Nanobody design against a DUF2795 domain-containing protein

An aspartate on a helix marked the binding site of the target, a DUF2795 domain-containing protein from Intrasporangiaceae. All the structures and binding effects described here were predicted by computation, and none was measured.

Target sequence: MTDEEVRRMTMVHPAPGTTGDRADGSLAADLADLRLVLADQSFPARQDDLIAACLGRGTPSRLCCRLAKLSREAVYDDLGQVLADVEAAALATG

Starting nanobody: DVQLQASGGGSVQAGGSLRLSCVASQNLSASYARGWYRQVPGSQRERVALIGNTITYYAGSVEGRFTISRDNAKNSIYLQMNNLKPEDSAVYYCRAWGGTDYWGQGTQVTVSS

Modelled complex:
């Protein structure tokens, strides 16, 4: 644990000029942010592991909510599988 | 296919500033994350700064001195590097990744003491 007290990832707002991507937390914009949040995630992983990573970084709740819609029983082998299910969950909410 | 073109490197004295730019040859989806990495000969490439849409990540060694930004209209990202130190000398590479992983050719940064 103490070796893991290295610096937290800095959460800052995007540079000016990204306003369209921010509108109502679009899926595409959220996928870009999730790639950062989960960049160091070990796999295989389950929803609980992903949510823990999200919360541990002080991530906007919008992003953690995307992960909360995933199946609790799924086991993901890589980040691509996670994001595919995030996308599928978002499309099903119509 | 997409090519990333990095520029803005050069020589500067310690304490100085540089701004790196990286432009993609085509529009990339907003779902692509982007970032800057650096490499000193004989060492592994290391993360410097990453940017998604609303969040960023910085290596501890550059936090507070470097700022990553993104201009979607110009399909570009930037790295503002302030208070440069000799240990910041490296080749800086930009990256964009989503469904595909793209890397730029790099731009040399040299900081003299």
């Amino acid at each position: 644990m103490t070796d893991e007290e290295v610096r937290r990832m800095t959460m800052v707002h995007p540079a000016p000029g990204t306003t369209g991507d921010r509108a109502d937390g679009s899926l595409a914009a959220d996928l870009a942010d999730l790639r950062l949040v989960l960049a160091d995630q070990s796999f295989p992983a389950r929803q609980d592991d992903l949510i823990a990573a999200c919360l541990g970084r002080g991530t906007p709740s919008r992003l953690c909510c995307r992960l909360a819609k995933l199946s609790r029983e799924a086991v993901y082998d890589d980040l691509g599988q996670v994001l595919a299910d995030v996308e599928a969950a978002a499309l099903a909410t119509g | 296919d997409v090519q990333l073109q990095a520029s803005g490197g050069g020589s500067v004295q310690a304490g100085g500033s540089l701004r790196l730019s990286c432009v993609a040859s085509q529009n990339l989806s907003a779902s692509y994350a982007r970032g800057w990495y650096r490499q000193v000969p004989g060492s592994q490439r290391e993360r410097v700064a990453l940017i998604g849409n609303t969040i960023t990540y910085y290596a501890g060694s550059v936090e507070g001195r470097f700022t990553i930004s993104r201009d979607n209209a110009k399909n570009s990202i930037y790295l503002q590097m302030n208070n440069l130190k000799p240990e910041d000398s490296a080749v800086y590479y930009c990256r964009a990744w989503g469904g595909t992983d793209y890397w730029g050719q790099g731009t040399q940064v040299t900081v003299s003491s």

Numbering runs sequentially along each chain, without an antibody scheme. The aspartate, target D33, initially formed hydrogen bonds with N53, T54 and I55 in the binder's CDR2, while binder L50, I55 and W97 lay against target L36. Substitutions always refer to the binder, and each variant was made from and compared with the baseline, the best design so far.

1. Y58N, in CDR2, ranked better and became the baseline. The tyrosine had rested on target T10, whereas asparagine only grazed target R8 and T10, and binder G98 lost its backbone hydrogen bond to target R35. These contacts did not explain the gain.

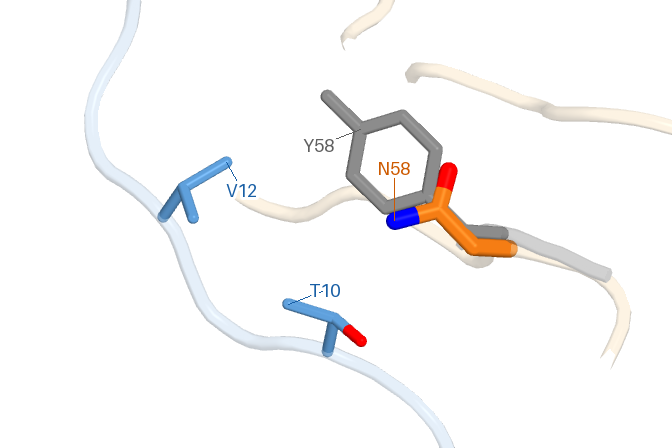
Y58N beside target T10 and V12, with the old side chain gray, the new one orange and target residues blue. Throughout, dashed lines are the polar contacts of just the one model drawn; only those that persist from model to model count as bonds in the text.

2. A33P/Y57V/N58Y scored below the baseline. In CDR1, proline added target A32 to an existing contact with R35. Valine kept target M9 and reached V12 and L36, and the restored tyrosine bonded through its backbone to target T10. Binder I55 lost its backbone bond to target D33, but no single substitution could be blamed.

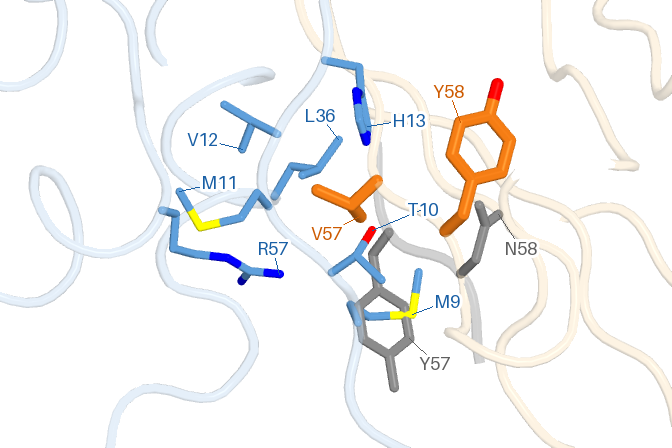
Y57V/N58Y near target M9, T10, V12, H13 and L36.

3. N53V/Y57V/W97E was computed to be favorable and was carried forward. Binder V53 preserved the contact with target A29 and the backbone bond to D33. Binder V57 extended tyrosine's contact with target M9 to V12 and L36, while E97 in CDR3 gave up tryptophan's contact with target L36. Binder R47 and N58 gained hydrogen bonds to the target backbone, although binder S31 and I55 lost bonds to target R35 and D33. Valine plausibly suited the hydrophobic patch, but it also appeared in variant 2 and was never tested alone.

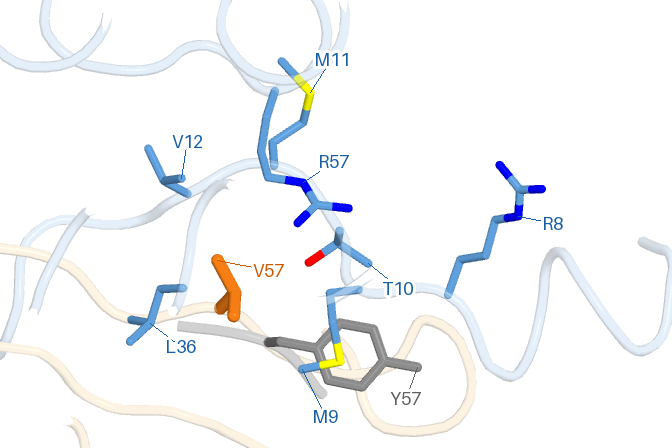
Y57V among target M9, V12 and L36.

4. S31Y, in CDR1, was predicted to weaken binding greatly. Serine had touched target A28, and tyrosine added A29 and hydrogen bonds to D24 and S26. Elsewhere, binder A33 left target R35, and binder R47 and G60 lost bonds to the target backbone. Accommodating the ring may have shifted the whole binder.

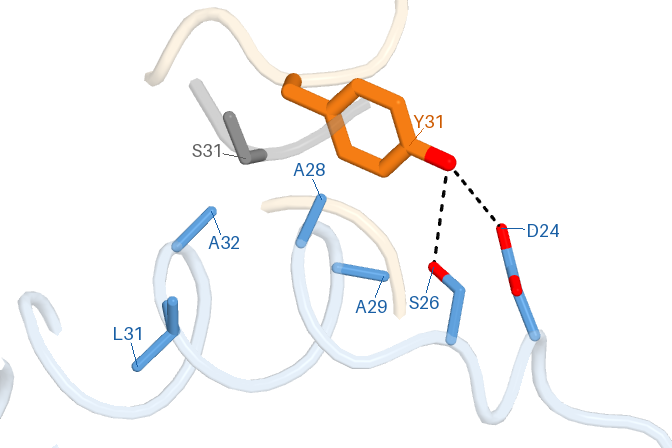
S31Y with target D24, S26, A28 and A29.

5. L50Y/G52R/T56I ranked far worse, and no reliable complex was modelled. In the baseline, binder L50 had lain against target M9 and L36, binder G52 had skimmed target A32, D33 and L36, and binder T56 had paired with the backbone of target H13. Larger side chains may have crowded CDR2 against the helix.

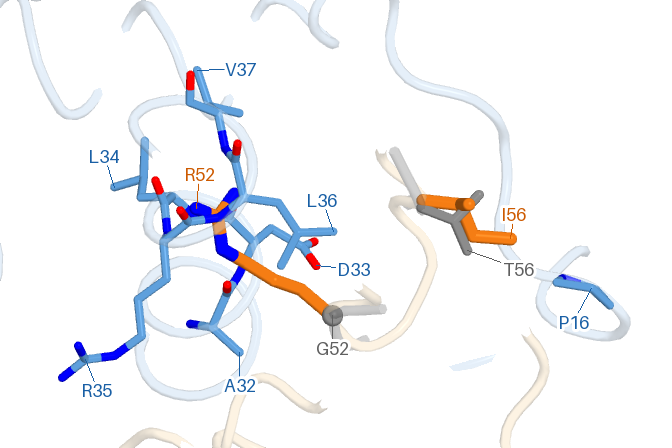
G52R/T56I laid onto the earlier design's pose, near target P16, A32, D33 and L36.

6. T54L lowered the predicted affinity. The threonine hydroxyl in CDR2 had hydrogen-bonded to target D33 and R62. Leucine retained the backbone bonds to target A15 and D33 and touched D24, but offered no polar group to the charged pair, which probably explained the decline.

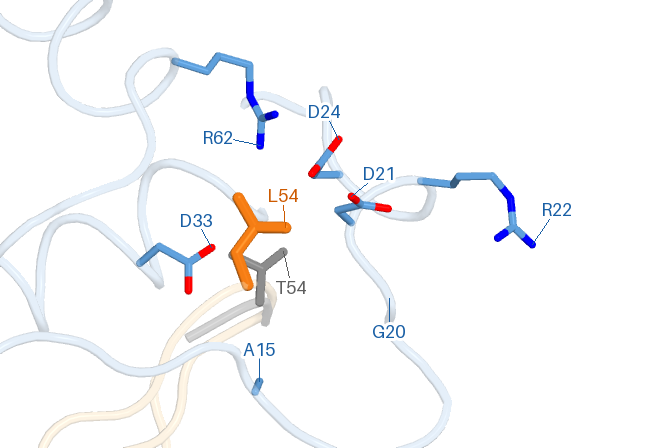
T54L near target A15, D24, D33 and R62.

7. T54L/T56I/V57S scored far below the baseline. Leucine again removed the side-chain bonds to target D33 and R62, while isoleucine kept the backbone pairing with target H13. Serine held only target V12 from valine's patch of M9, V12 and L36. New backbone bonds to target M9 and M11 apparently could not compensate.

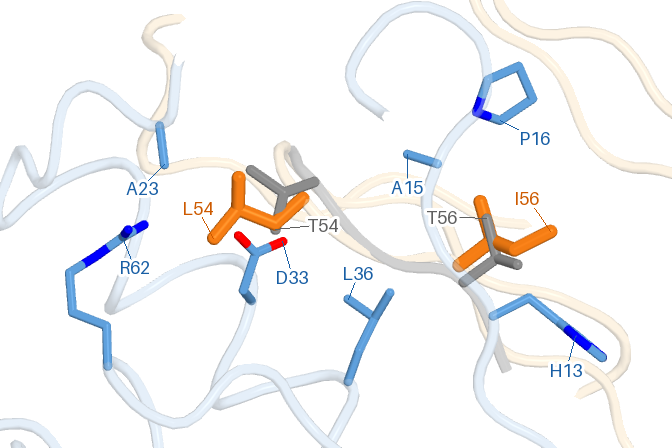
T54L/T56I beside target H13, A15, A23, D33 and R62.

8. S31E/I55M/N58S was computed to be unfavorable. Glutamate still touched target A28, and serine kept the backbone bonds to target T10. Methionine extended isoleucine's contacts to target V37 and L63, and binder E46 gained a salt bridge with target R7. However, binder T54 lost its bond to target R62, perhaps displaced by its longer neighbor.

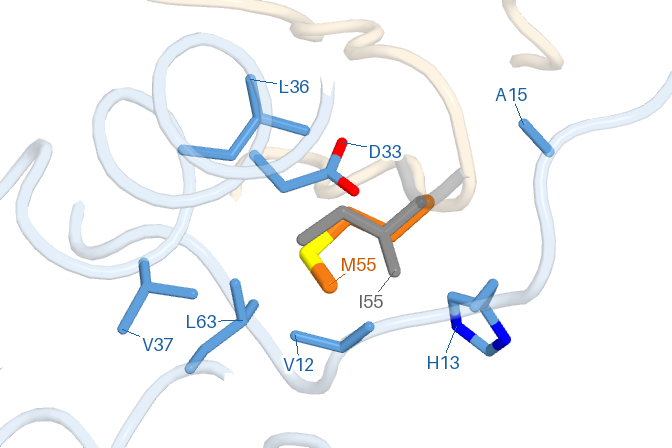
I55M among target V12, D33, L36, V37 and L63.

9. I51F ranked much worse. This CDR2 isoleucine had rested against target A15, whereas phenylalanine merely brushed target L36. Other binder residues lost contacts with target V6, M9 and R35, suggesting that the rigid ring did not fit and disturbed the wider interface.

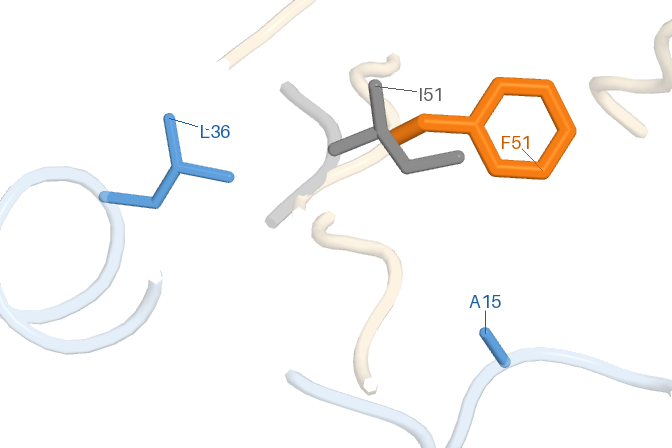
I51F with target A15 and L36.

10. N58S left the predicted affinity essentially unchanged, and the baseline kept asparagine. Both residues bonded to target T10 through their backbone, so the choice between these small polar side chains seemed to matter little. By inference, the decline in variant 8 came from S31E, I55M or both.

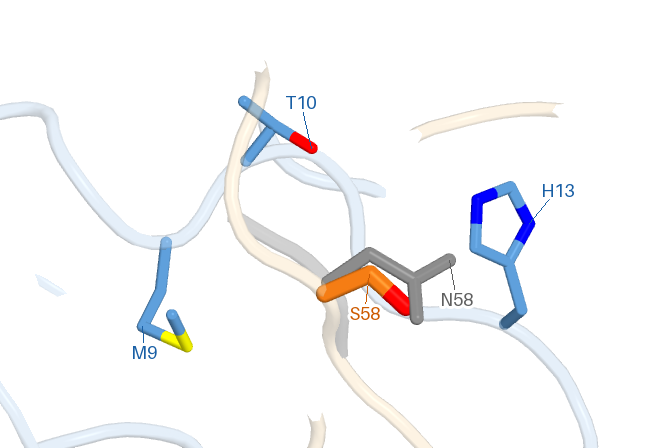
N58S beside target M9, T10 and H13.

11. L50M was predicted to strengthen binding and joined the baseline. At the start of CDR2, leucine had contacted target M9 and L36; methionine kept L36 and exchanged M9 for A39. Its flexible, unbranched side chain may have followed the nonpolar helix surface more comfortably.

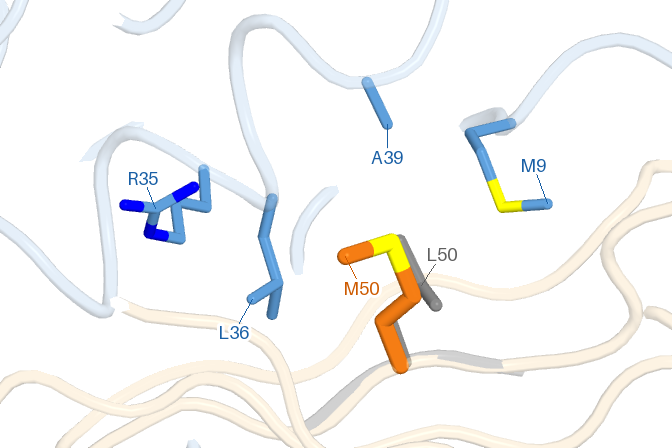
L50M near target M9, L36 and A39.

12. I55N was computed to be strongly unfavorable. Isoleucine had nestled among target V12, D33, L36 and P60. Asparagine gained a hydrogen bond to D33 but lost L36, and binder T54 no longer bonded to target R62. The new bond probably did not repay the cost of placing an amide in largely hydrophobic surroundings.

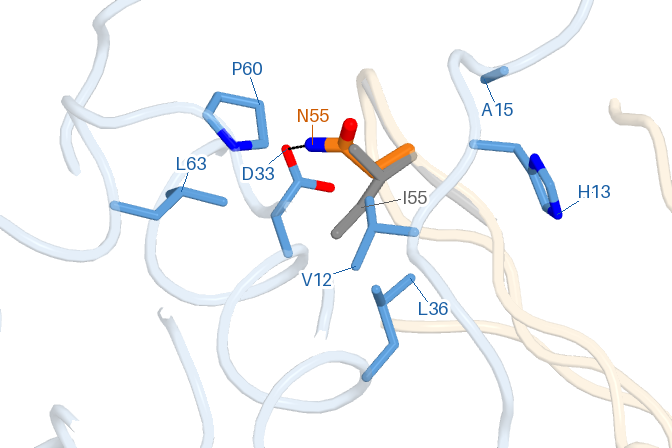
I55N among target V12, D33, L36 and P60.

13. S31Y, now on the baseline containing M50, ranked worse. Tyrosine touched target A29 as well as A28, without the hydrogen bonds of variant 4. Once more, binder A33 left target R35 and binder R47 lost its bond to target A39, supporting the idea that the ring displaced contacts elsewhere.

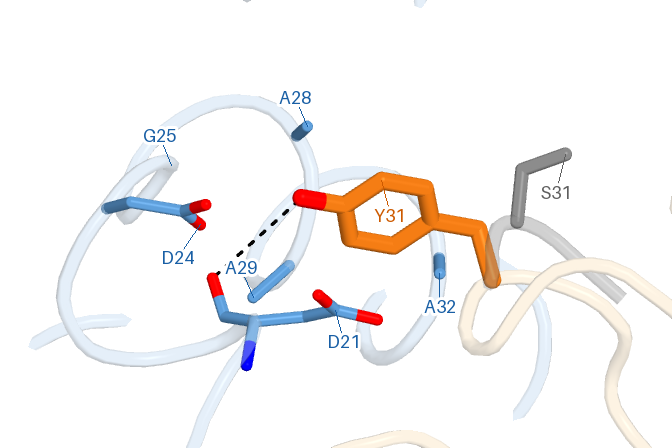
S31Y near target D24, A28 and A29, with the old binder laid onto the new pose.

14. M50V/V57M/E97Q had lower predicted affinity. The shorter valine retained target L36 but lost A39, as did binder R47 its contacts with A39. Binder M57 kept the hydrophobic patch and added target R57, while glutamine, like glutamate, hardly met target R35. Withdrawal from A39 was a plausible cause, though the substitutions were not separated.

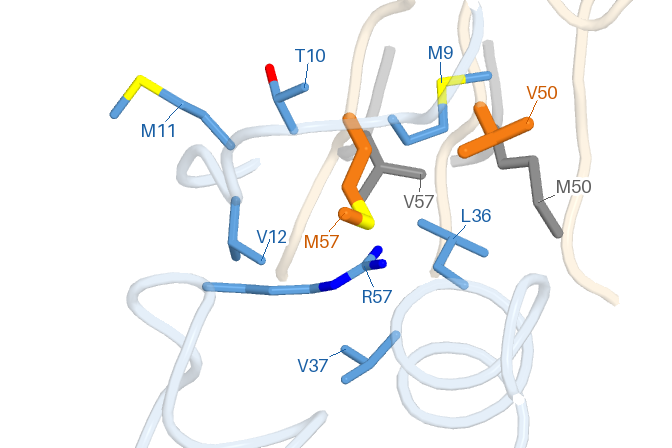
M50V/V57M with target M9, V12, L36 and R57.

15. S31W/M50Y/V57W scored far below the baseline and yielded no trustworthy binding arrangement. Aromatic rings replaced smaller residues that had touched target A28, A39 and the patch of M9, V12 and L36. Crowding seemed likely. Variant 5 also carried binder Y50, but neither variant isolated it.

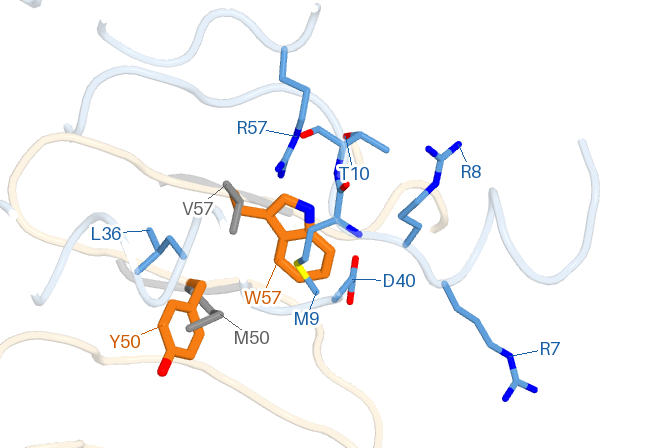
M50Y/V57W laid onto the earlier design's pose, near target M9, L36, D40 and R57.

16. A30S/T54L/V57T was predicted to weaken binding sharply. In CDR1, serine stayed as peripheral as alanine. Leucine touched target P60 and L63 but again forfeited the hydroxyl bonds to D33 and R62. Binder T57 traded target M9 for T10 and brought a polar group to the hydrophobic patch, which may have compounded the cost of T54L.

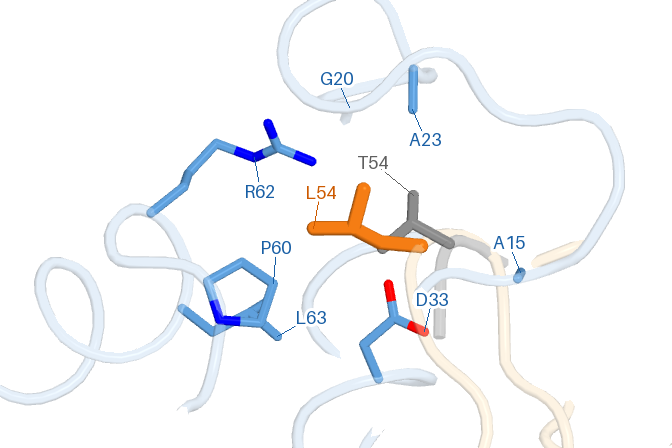
T54L beside target D33, P60, R62 and L63.

17. T56I ranked far worse. Isoleucine preserved threonine's backbone bond to target H13 and contact with A15. It also reached target P16, which binder S69 lost, while binder A33 moved from target R35 to L36. These modest changes did not explain so large a drop, but the result suggested that T56I contributed in variants 5 and 7.

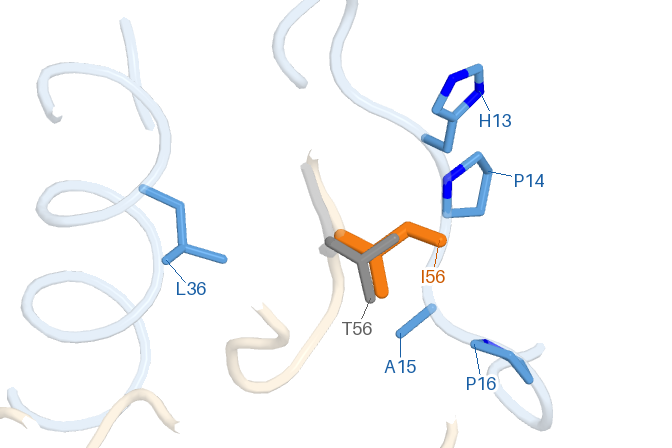
T56I alongside target H13, A15 and P16.

The best design was variant 11, which carried L50M/N53V/Y57V/Y58N/W97E. It ranked far better than the start, and its interface was predicted with confidence.

Final nanobody: DVQLQASGGGSVQAGGSLRLSCVASQNLSASYARGWYRQVPGSQRERVAMIGVTITVNAGSVEGRFTISRDNAKNSIYLQMNNLKPEDSAVYYCRAEGGTDYWGQGTQVTVSS

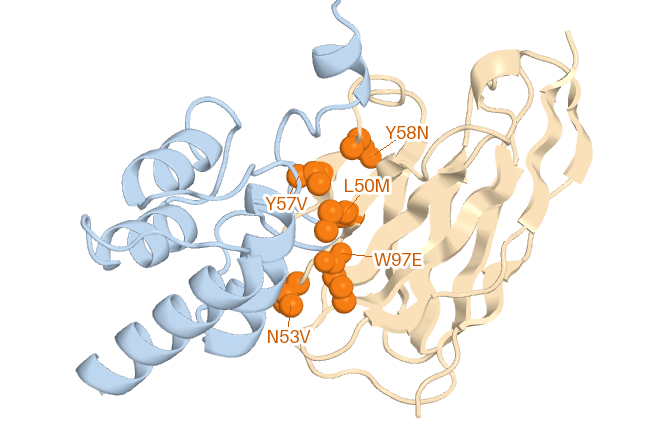
The final complex, with the target pale blue, the binder pale orange and side chains that differ from the start as orange spheres.

The predictions favored an interface carried by CDR2. Binder T54, T56 and N58 paired backbone to backbone with target A15, H13 and T10, and framework G60 and S61 continued the pairing toward target V6. Framework R47 supplied a salt bridge to target D40.

Among binder side chains, the predictions favored threonine at 54, whose hydroxyl engaged target D33 and R62, and threonine over isoleucine at 56. They favored nonaromatic hydrophobic residues around target L36, namely binder M50, I55 and V57, along with binder I51 against target A15. Position 58 accepted a small polar residue, either asparagine or serine. The choices to avoid were aromatic rings at 31 and 51, leucine at 54 and asparagine at 55. On the weaker evidence of combined substitutions, tyrosine at 50 and polar residues at 57 were also disfavored.